The target was the DUF6894 domain-containing protein from Tianweitania sediminis: MPRYFFHIDDGAHLPDHEGHDLPSLKAAQAEALRSAGSILRDADHLIFDLASSWQMAVTDESHRLLFTLRFNADVPSGSIIFRPT

The starting binder was a nanobody, numbered sequentially along its chain: QVQLQESGGGLVQAGGSLRLSCAASGSIFHILILDWDRQAPGKQRELVATITLGGRTDYADSVKGRFTISRDNAKNTVYLQMNSLKPEDTAVYYCNALILRHSRPSQDYWGQGTQVTVSS

Here is the predicted structure of the unmutated complex.
């Protein structure tokens, strides 16, 4: 079973040393989405504390980059009126 | 699974220092939030310090400026540096953590506690 590694970069490099055995790239994409969602939801407003984007880079055992997820929150510096029309 | 183990408690004179450690072991992807709580005899458990995955910290008013929480992600260990200790800091100190494992929802874990006793 292939092993995938889910590395995080949020201004600090947080490598995944353990990795996770999953049957396919499609399964790795699903796990990346699930775990990123848990981190963004459960890590106490993490995305709003970052100066830059939050990233998850997924690699195989050979260190080949398979895909990257990127998230960011932009907070305006002044008053901006949003009109969703 | 996951286990949390506190260490570093003991007896210390007022004005002294201790460093508590909370080591997480097992299958861990990330520690999302780690708290230090304490409970003195006859009192409710109180939150002392918090550290998040992104490094944001927060402290109870009674310990601000004296206690510092920090983490070492490579060791899955969180520390509580306690300086200028007072007799009122006497309590059992607990770590608890919201931990994410691969293919599992995030879940809370608790350590068993370590006694800190501050003599006058």
């Amino acid at each position: 079973m292939p092993r995938y590694f889910f590395h995080i970069d949020d201004g600090a490099h947080l490598p995944d040393h353990e990795g996770h055995d999953l049957p396919s790239l499609k399964a790795a994409q699903a796990e990346a989405l699930r775990s990123a969602g848990s981190i963004l939801r459960d890590a106490d407003h993490l995305i709003f504390d970052l100066a830059s984007s939050w990233q998850m880079a997924v690699t195989d055992e050979s260190h080949r980059l398979l895909f990257t997820l990127r998230f960011n929150a932009d907070v305006p510096s002044g008053s901006i009126i949003f009109r969703p029309t | 699974q996951v286990q949390l183990q506190e260490s570093g408690g003991g007896l210390v004179q007022a004005g002294g220092s201790l460093r508590l450690s909370c080591a997480a072991s097992g299958s861990i992807f990330h520690i999302l939030i780690l708290d230090w709580d304490r409970q003195a005899p006859g009192k409710q458990r109180e939150l002392v310090a918090t550290i998040t995955l992104g490094g944001r910290t927060d402290y109870a008013d009674s310990v601000k400026g004296r206690f510092t929480i920090s983490r070492d992600n490579a060791k899955n260990t969180v520390y509580l540096q306690m300086n200028s200790l007072k007799p009122e800091d006497t309590a059992v100190y607990y770590c608890n953590a919201l931990i994410l494992r691969h293919s599992r929802p995030s879940q809370d874990y608790w350590g068993q506690g370590t006694q800190v006793t501050v003599s006058s």

All structures and effects described here came from computation, and none was measured in the laboratory.

Design 1 introduced H30Y, L53Y, R56H and S106N and was expected to be a much weaker binder than the starting nanobody, which remained the reference. No reliable complex was predicted. Binder H30 and L53 had packed against target L14, R56 had formed salt bridges with target D44 and D49, and S106 had hydrogen-bonded to target D42. Added bulk or lost charge may have been responsible.

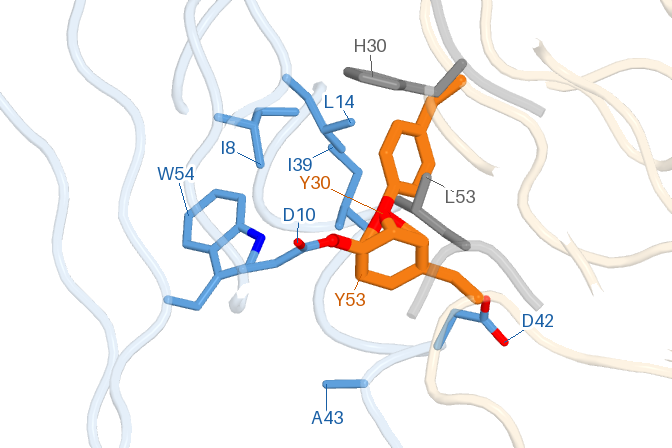
Binder L53Y and H30Y near target I8, L14 and I39, with old side chains in gray, new ones in orange and target residues in blue. Here and below, any dashes link polar atoms that lie close in one sampled model; some don't hold up in repeat predictions, and the text doesn't count them.

With F29Y alone, in CDR1, design 2 was expected to be a stronger binder and became the reference. The tyrosine kept the phenylalanine's packing against target F6, D16 and S35, reached H20 and E31, and hydrogen-bonded to E31. A ring with a hydroxyl apparently suited this partly aromatic, partly polar site. Neighboring contacts also shifted: binder H30 gained a hydrogen bond to the target F6 backbone, while S27 lost its bond to target E18.

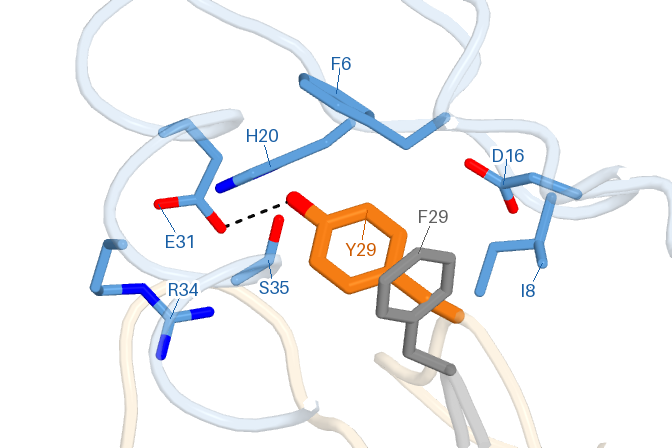
Binder F29Y with target F6, D16, H20, E31 and S35.

Design 3 combined T52I, G54F, L98F and L100E, giving what was expected to be a far weaker binder. Its position on the target was uncertain. In CDR3, L100 had rested on S35 and I39 of the target helix, where a carboxylate would probably be poorly accommodated. The new phenylalanines may also have crowded sites that had made only marginal contact.

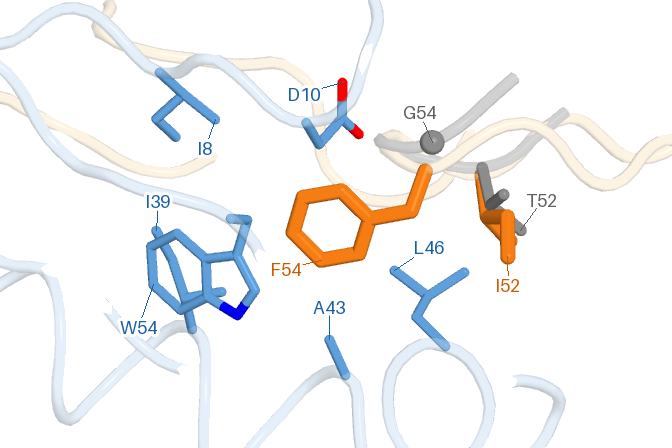
Binder G54F and T52I, overlaid on the reference pose, near target D10, I39 and L46.

Y29D, G54H, R56L and L100P made design 4 a much weaker binder in the predictions. It had no dependable binding mode. Aspartate removed the ring at binder position 29 and would have brought negative charge near target D16 and E31, while proline replaced the leucine that contacted the target helix.

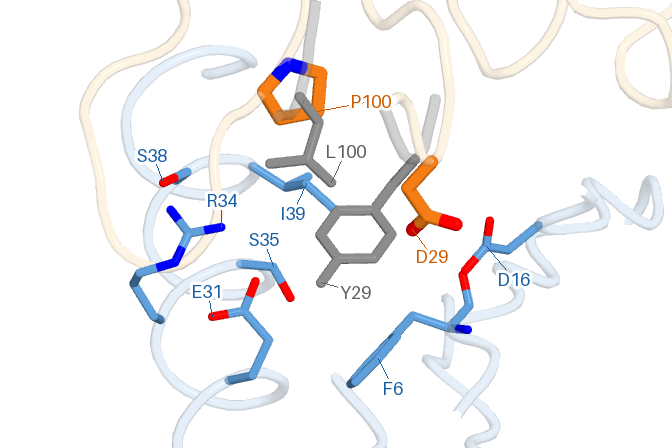
Binder Y29D and L100P, overlaid on the reference pose, near target F6, D16, E31 and I39.

Design 5 carried Y29S, H102Q, R104W and P105W and was also expected to bind far more weakly. No convincing complex emerged. Binder Y29 and H102 had both packed against target H20, so losing both rings, or adding adjacent tryptophans near target R34, could have disrupted the fit.

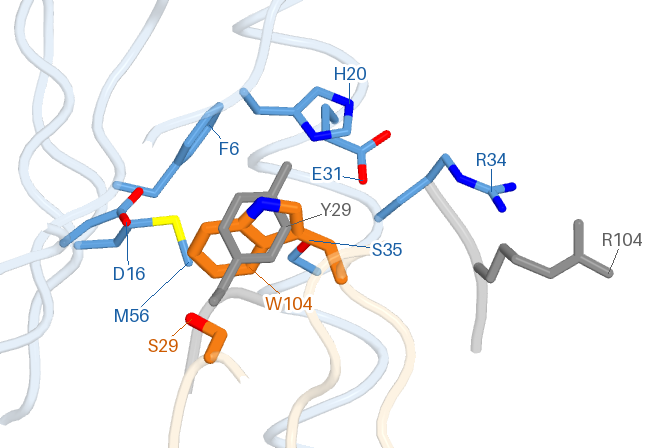
Binder Y29S and R104W near target F6, H20, E31 and R34.

The single substitution L100V left design 6 a much weaker predicted binder. Its placement could not be modelled reliably. Valine is hydrophobic but shorter than leucine and branched closer to the backbone, which suggested that packing against target S35 and I39 depended on leucine's reach and shape.

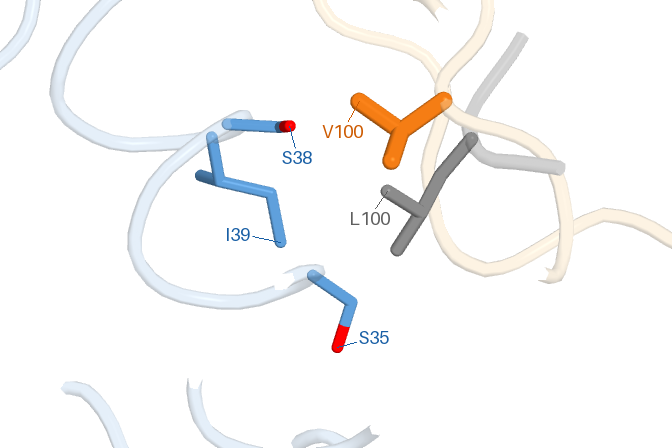
Binder L100V beside target S35, S38 and I39.

For design 7, G26L, L53F, S103P and S106D were expected to yield a far weaker binder. The complex was again poorly defined. Proline would have constrained the backbone through which binder S103 bonded to target E31, and aspartate at 106 would have faced the like-charged target D42.

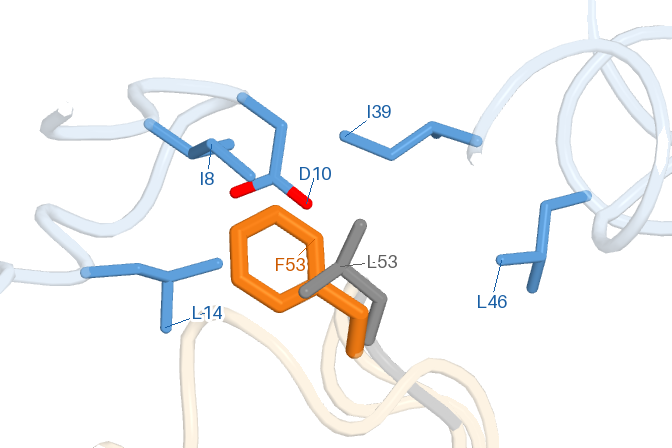
Binder L53F, overlaid on the reference pose, near target I8, L14 and I39.

Design 8, with G26F, Y29F, L32M and R104Y, was expected to be a much weaker binder. It lacked a credible docking position. Y29F removed the hydroxyl that bonded to target E31, but the starting nanobody had docked with phenylalanine there, so the other substitutions probably contributed. Their earlier contacts, marginal or through the backbone, offered no clear explanation.

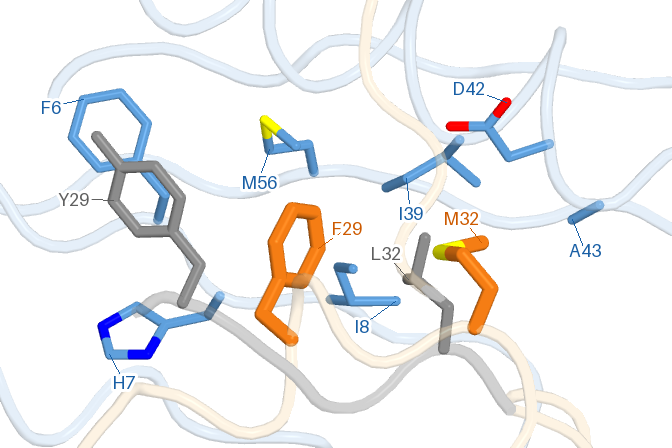
Binder Y29F and L32M, overlaid on the reference pose, near target F6, I39 and D42.

Combining G54S, R101K, S103F and S106Y in design 9 produced a far weaker expected binder. No trustworthy structure was obtained. The small binder serines had bonded to target E31 and D42, and aromatic rings may not have fitted so close to the helix.

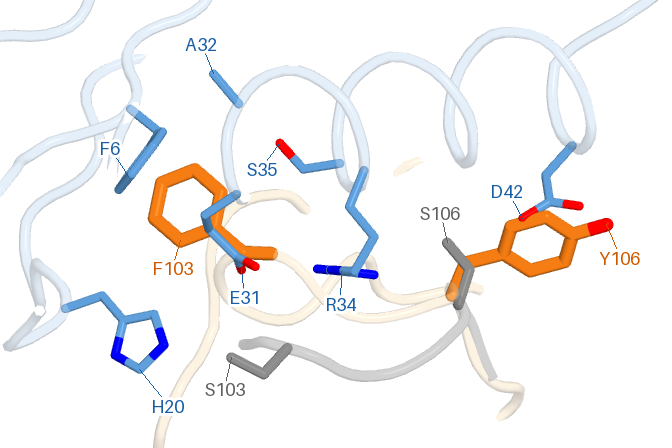
Binder S103F and S106Y, overlaid on the reference pose, near target H20, E31 and D42.

Design 10 contained H30L, L53V, S103Y and S106L, and a much weaker binder was predicted. Its orientation was unresolved. The side chains at binder positions 30 and 106 could no longer hydrogen-bond to the target F6 backbone and D42. Valine also shortened the side chain facing target I8 and L14, and position 103 again became bulky.

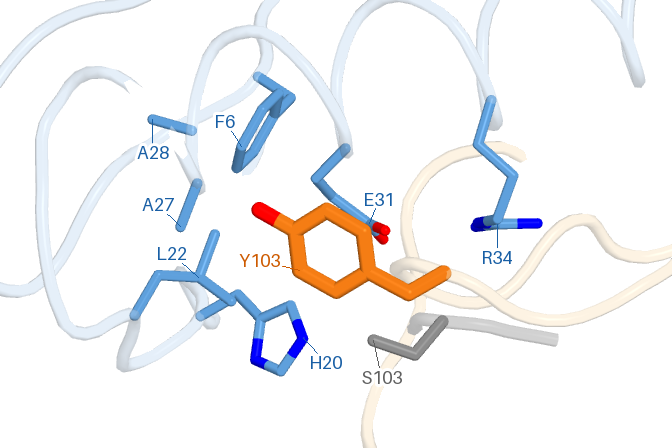
Binder S103Y, overlaid on the reference pose, near target F6, H20 and E31.

H30F, L32F, H102P and S103G together were expected to make design 11 a far weaker binder. It adopted no well-supported arrangement. Binder H102 had packed on target H20 and bonded to the G19 backbone, interactions that proline was unlikely to preserve. The larger CDR1 side chains may also have crowded target I8 and I39.

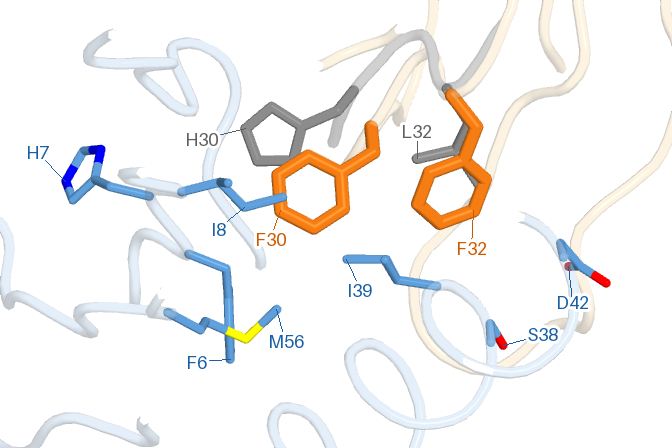
Binder H30F and L32F, overlaid on the reference pose, near target F6, I8 and I39.

Design 12 introduced H30L, T52R, L53M and S106T and was expected to be a much stronger binder, replacing design 2 as the reference. In CDR2, R52 exchanged threonine's packing on target L46 for a salt bridge with D44. Binder L30 gave up histidine's hydrogen bond and packed on target I8 and I39, while M53 kept I8 and L14 and added I39. Binder T106 preserved the hydrogen bond to target D42. Nearby, binder Y29 traded its bond to target E31 for one to the F6 backbone, S27 regained target E18, and the G54 backbone bonded to target D10.

Better hydrophobic coverage and charge pairing plausibly explained the gain, although no substitution was isolated. H30L had also appeared in design 10, so its value could not be judged apart from its companions.

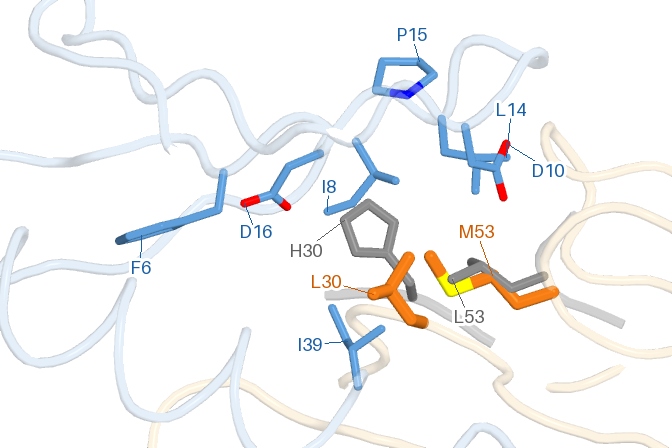
Binder L53M and H30L with target I8, L14 and I39.

With I28R, I33V, R56E and L98I, design 13 was expected to be a much weaker binder. No dependable complex was found. Binder R56 had paired with target D49, so glutamate probably turned attraction into repulsion. The substitutions at 33 and 98 also altered side chains that had packed on target A43 and D42.

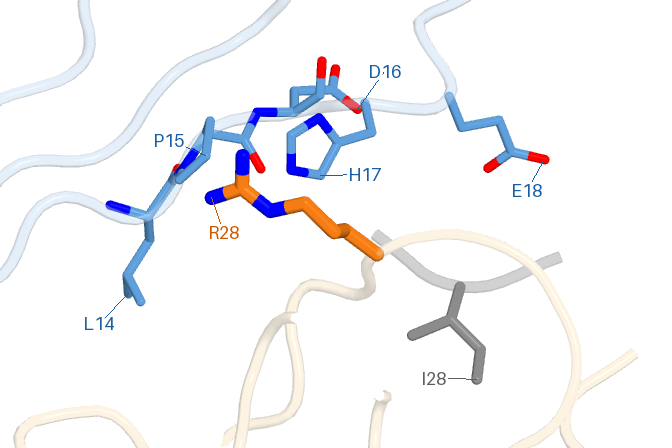
Binder I28R, overlaid on the reference pose, near target D16, H17 and E18.

G55R, D58N, S103G and D108R gave design 14, which was expected to be a stronger binder and became the reference. The contacts did not readily explain this. Binder G103 kept the backbone bond to target E31 but lost serine's side-chain interactions with H20 and E31. Binder R55 only grazed target A12 and L14, and N58 and R108 made no persistent contact. Binder H102 gained packing on target G19, while R101 lost its backbone bond to target R34. The added positive charge may have complemented the acidic target surface.

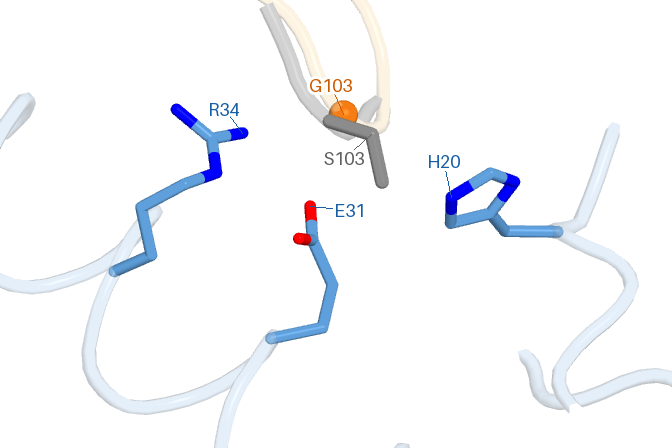
Binder S103G with target H20, E31 and R34.

Design 15 carried I28E, R52Y, R104S and P105A, a combination expected to give a far weaker binder. The nanobody shifted on the target. Binder Y52 packed on target I39 and A43 but lost the D44 salt bridge, and S104 lacked the backbone bond to target R34. Binder E28 lay near the like-charged target E18, while S27 and Y29 lost their bonds to target E18 and F6. The new packing apparently did not compensate.

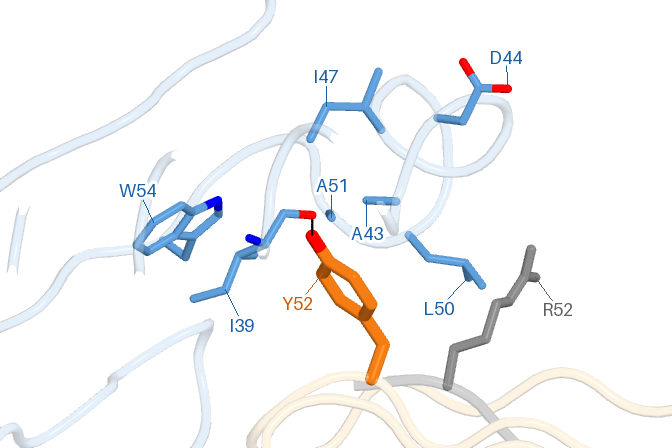
Binder R52Y near target I39, A43 and D44.

S27D, Y29K, R52G and M53L were predicted to make design 16 a much weaker binder. Binder K29 formed a salt bridge with target E31 and a hydrogen bond to S35, but lost the F6 backbone bond and approached the positive R34. Binder D27 and G52 lost their contacts with target E18 and D44, and L53 only brushed the patch that methionine had covered. These losses likely outweighed the new charge pair.

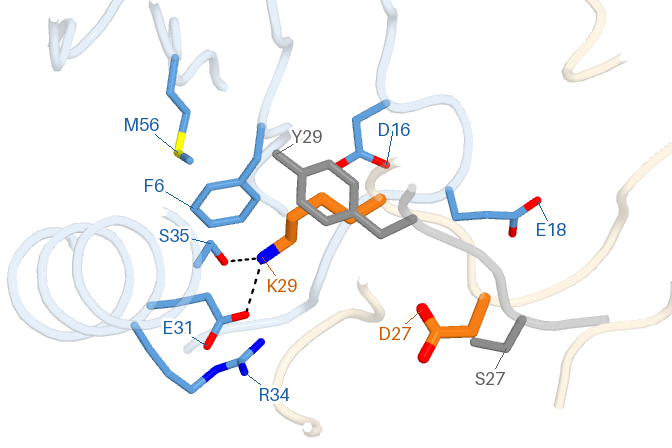
Binder Y29K and S27D near target F6, E18, E31 and R34.

Design 17, with S27G, L32F, G103W and R104G, was expected to be a far weaker binder. Its binding mode remained uncertain. Glycine removed the binder hydroxyl that bonded to target E18, while phenylalanine and tryptophan may have been too large beside target D42 and E31.

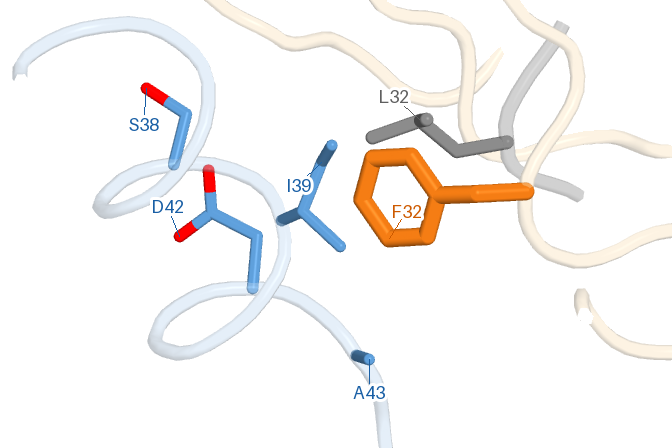
Binder L32F near target S38, I39 and D42.

Design 14 was the best overall and was expected to be a much stronger binder than the starting nanobody, with a confidently predicted interface. It retained F29Y, H30L, T52R, L53M, G55R, D58N, S103G, S106T and D108R: QVQLQESGGGLVQAGGSLRLSCAASGSIYLILILDWDRQAPGKQRELVATIRMGRRTNYADSVKGRFTISRDNAKNTVYLQMNSLKPEDTAVYYCNALILRHGRPTQRYWGQGTQVTVSS

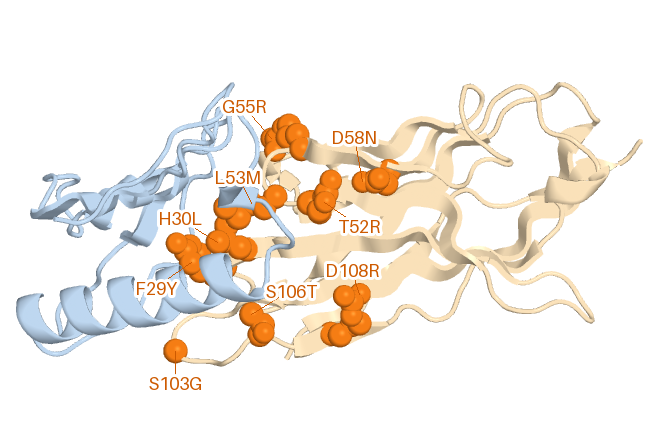
The final complex, with the target in pale blue, the binder in pale orange and side chains that differ from the start as orange spheres.

The predictions favored a hydrophobic center surrounded by polar and positive groups. The center comprised binder Y29 against target F6 and D16, L30 and M53 over the target I8, L14 and I39 patch, and L100 along target S35, S38 and I39. Around it, the favored design placed arginines at binder positions 52 and 56 opposite target D44 and D49, small hydroxyl side chains at 27 and 106 for target E18 and D42, and histidine at 102 against target F6, D16 and H20. The binder backbone at 103 and 104 bonded to target E31 and R34.

Only the preferences for tyrosine over phenylalanine at binder position 29 and leucine over valine at 100 were tested singly. The combined substitutions suggested avoiding non-aromatic residues at 29, aromatic rings at 32, 53 and 103, proline in the contacting stretch of CDR3, and acidic side chains facing the target's carboxylates.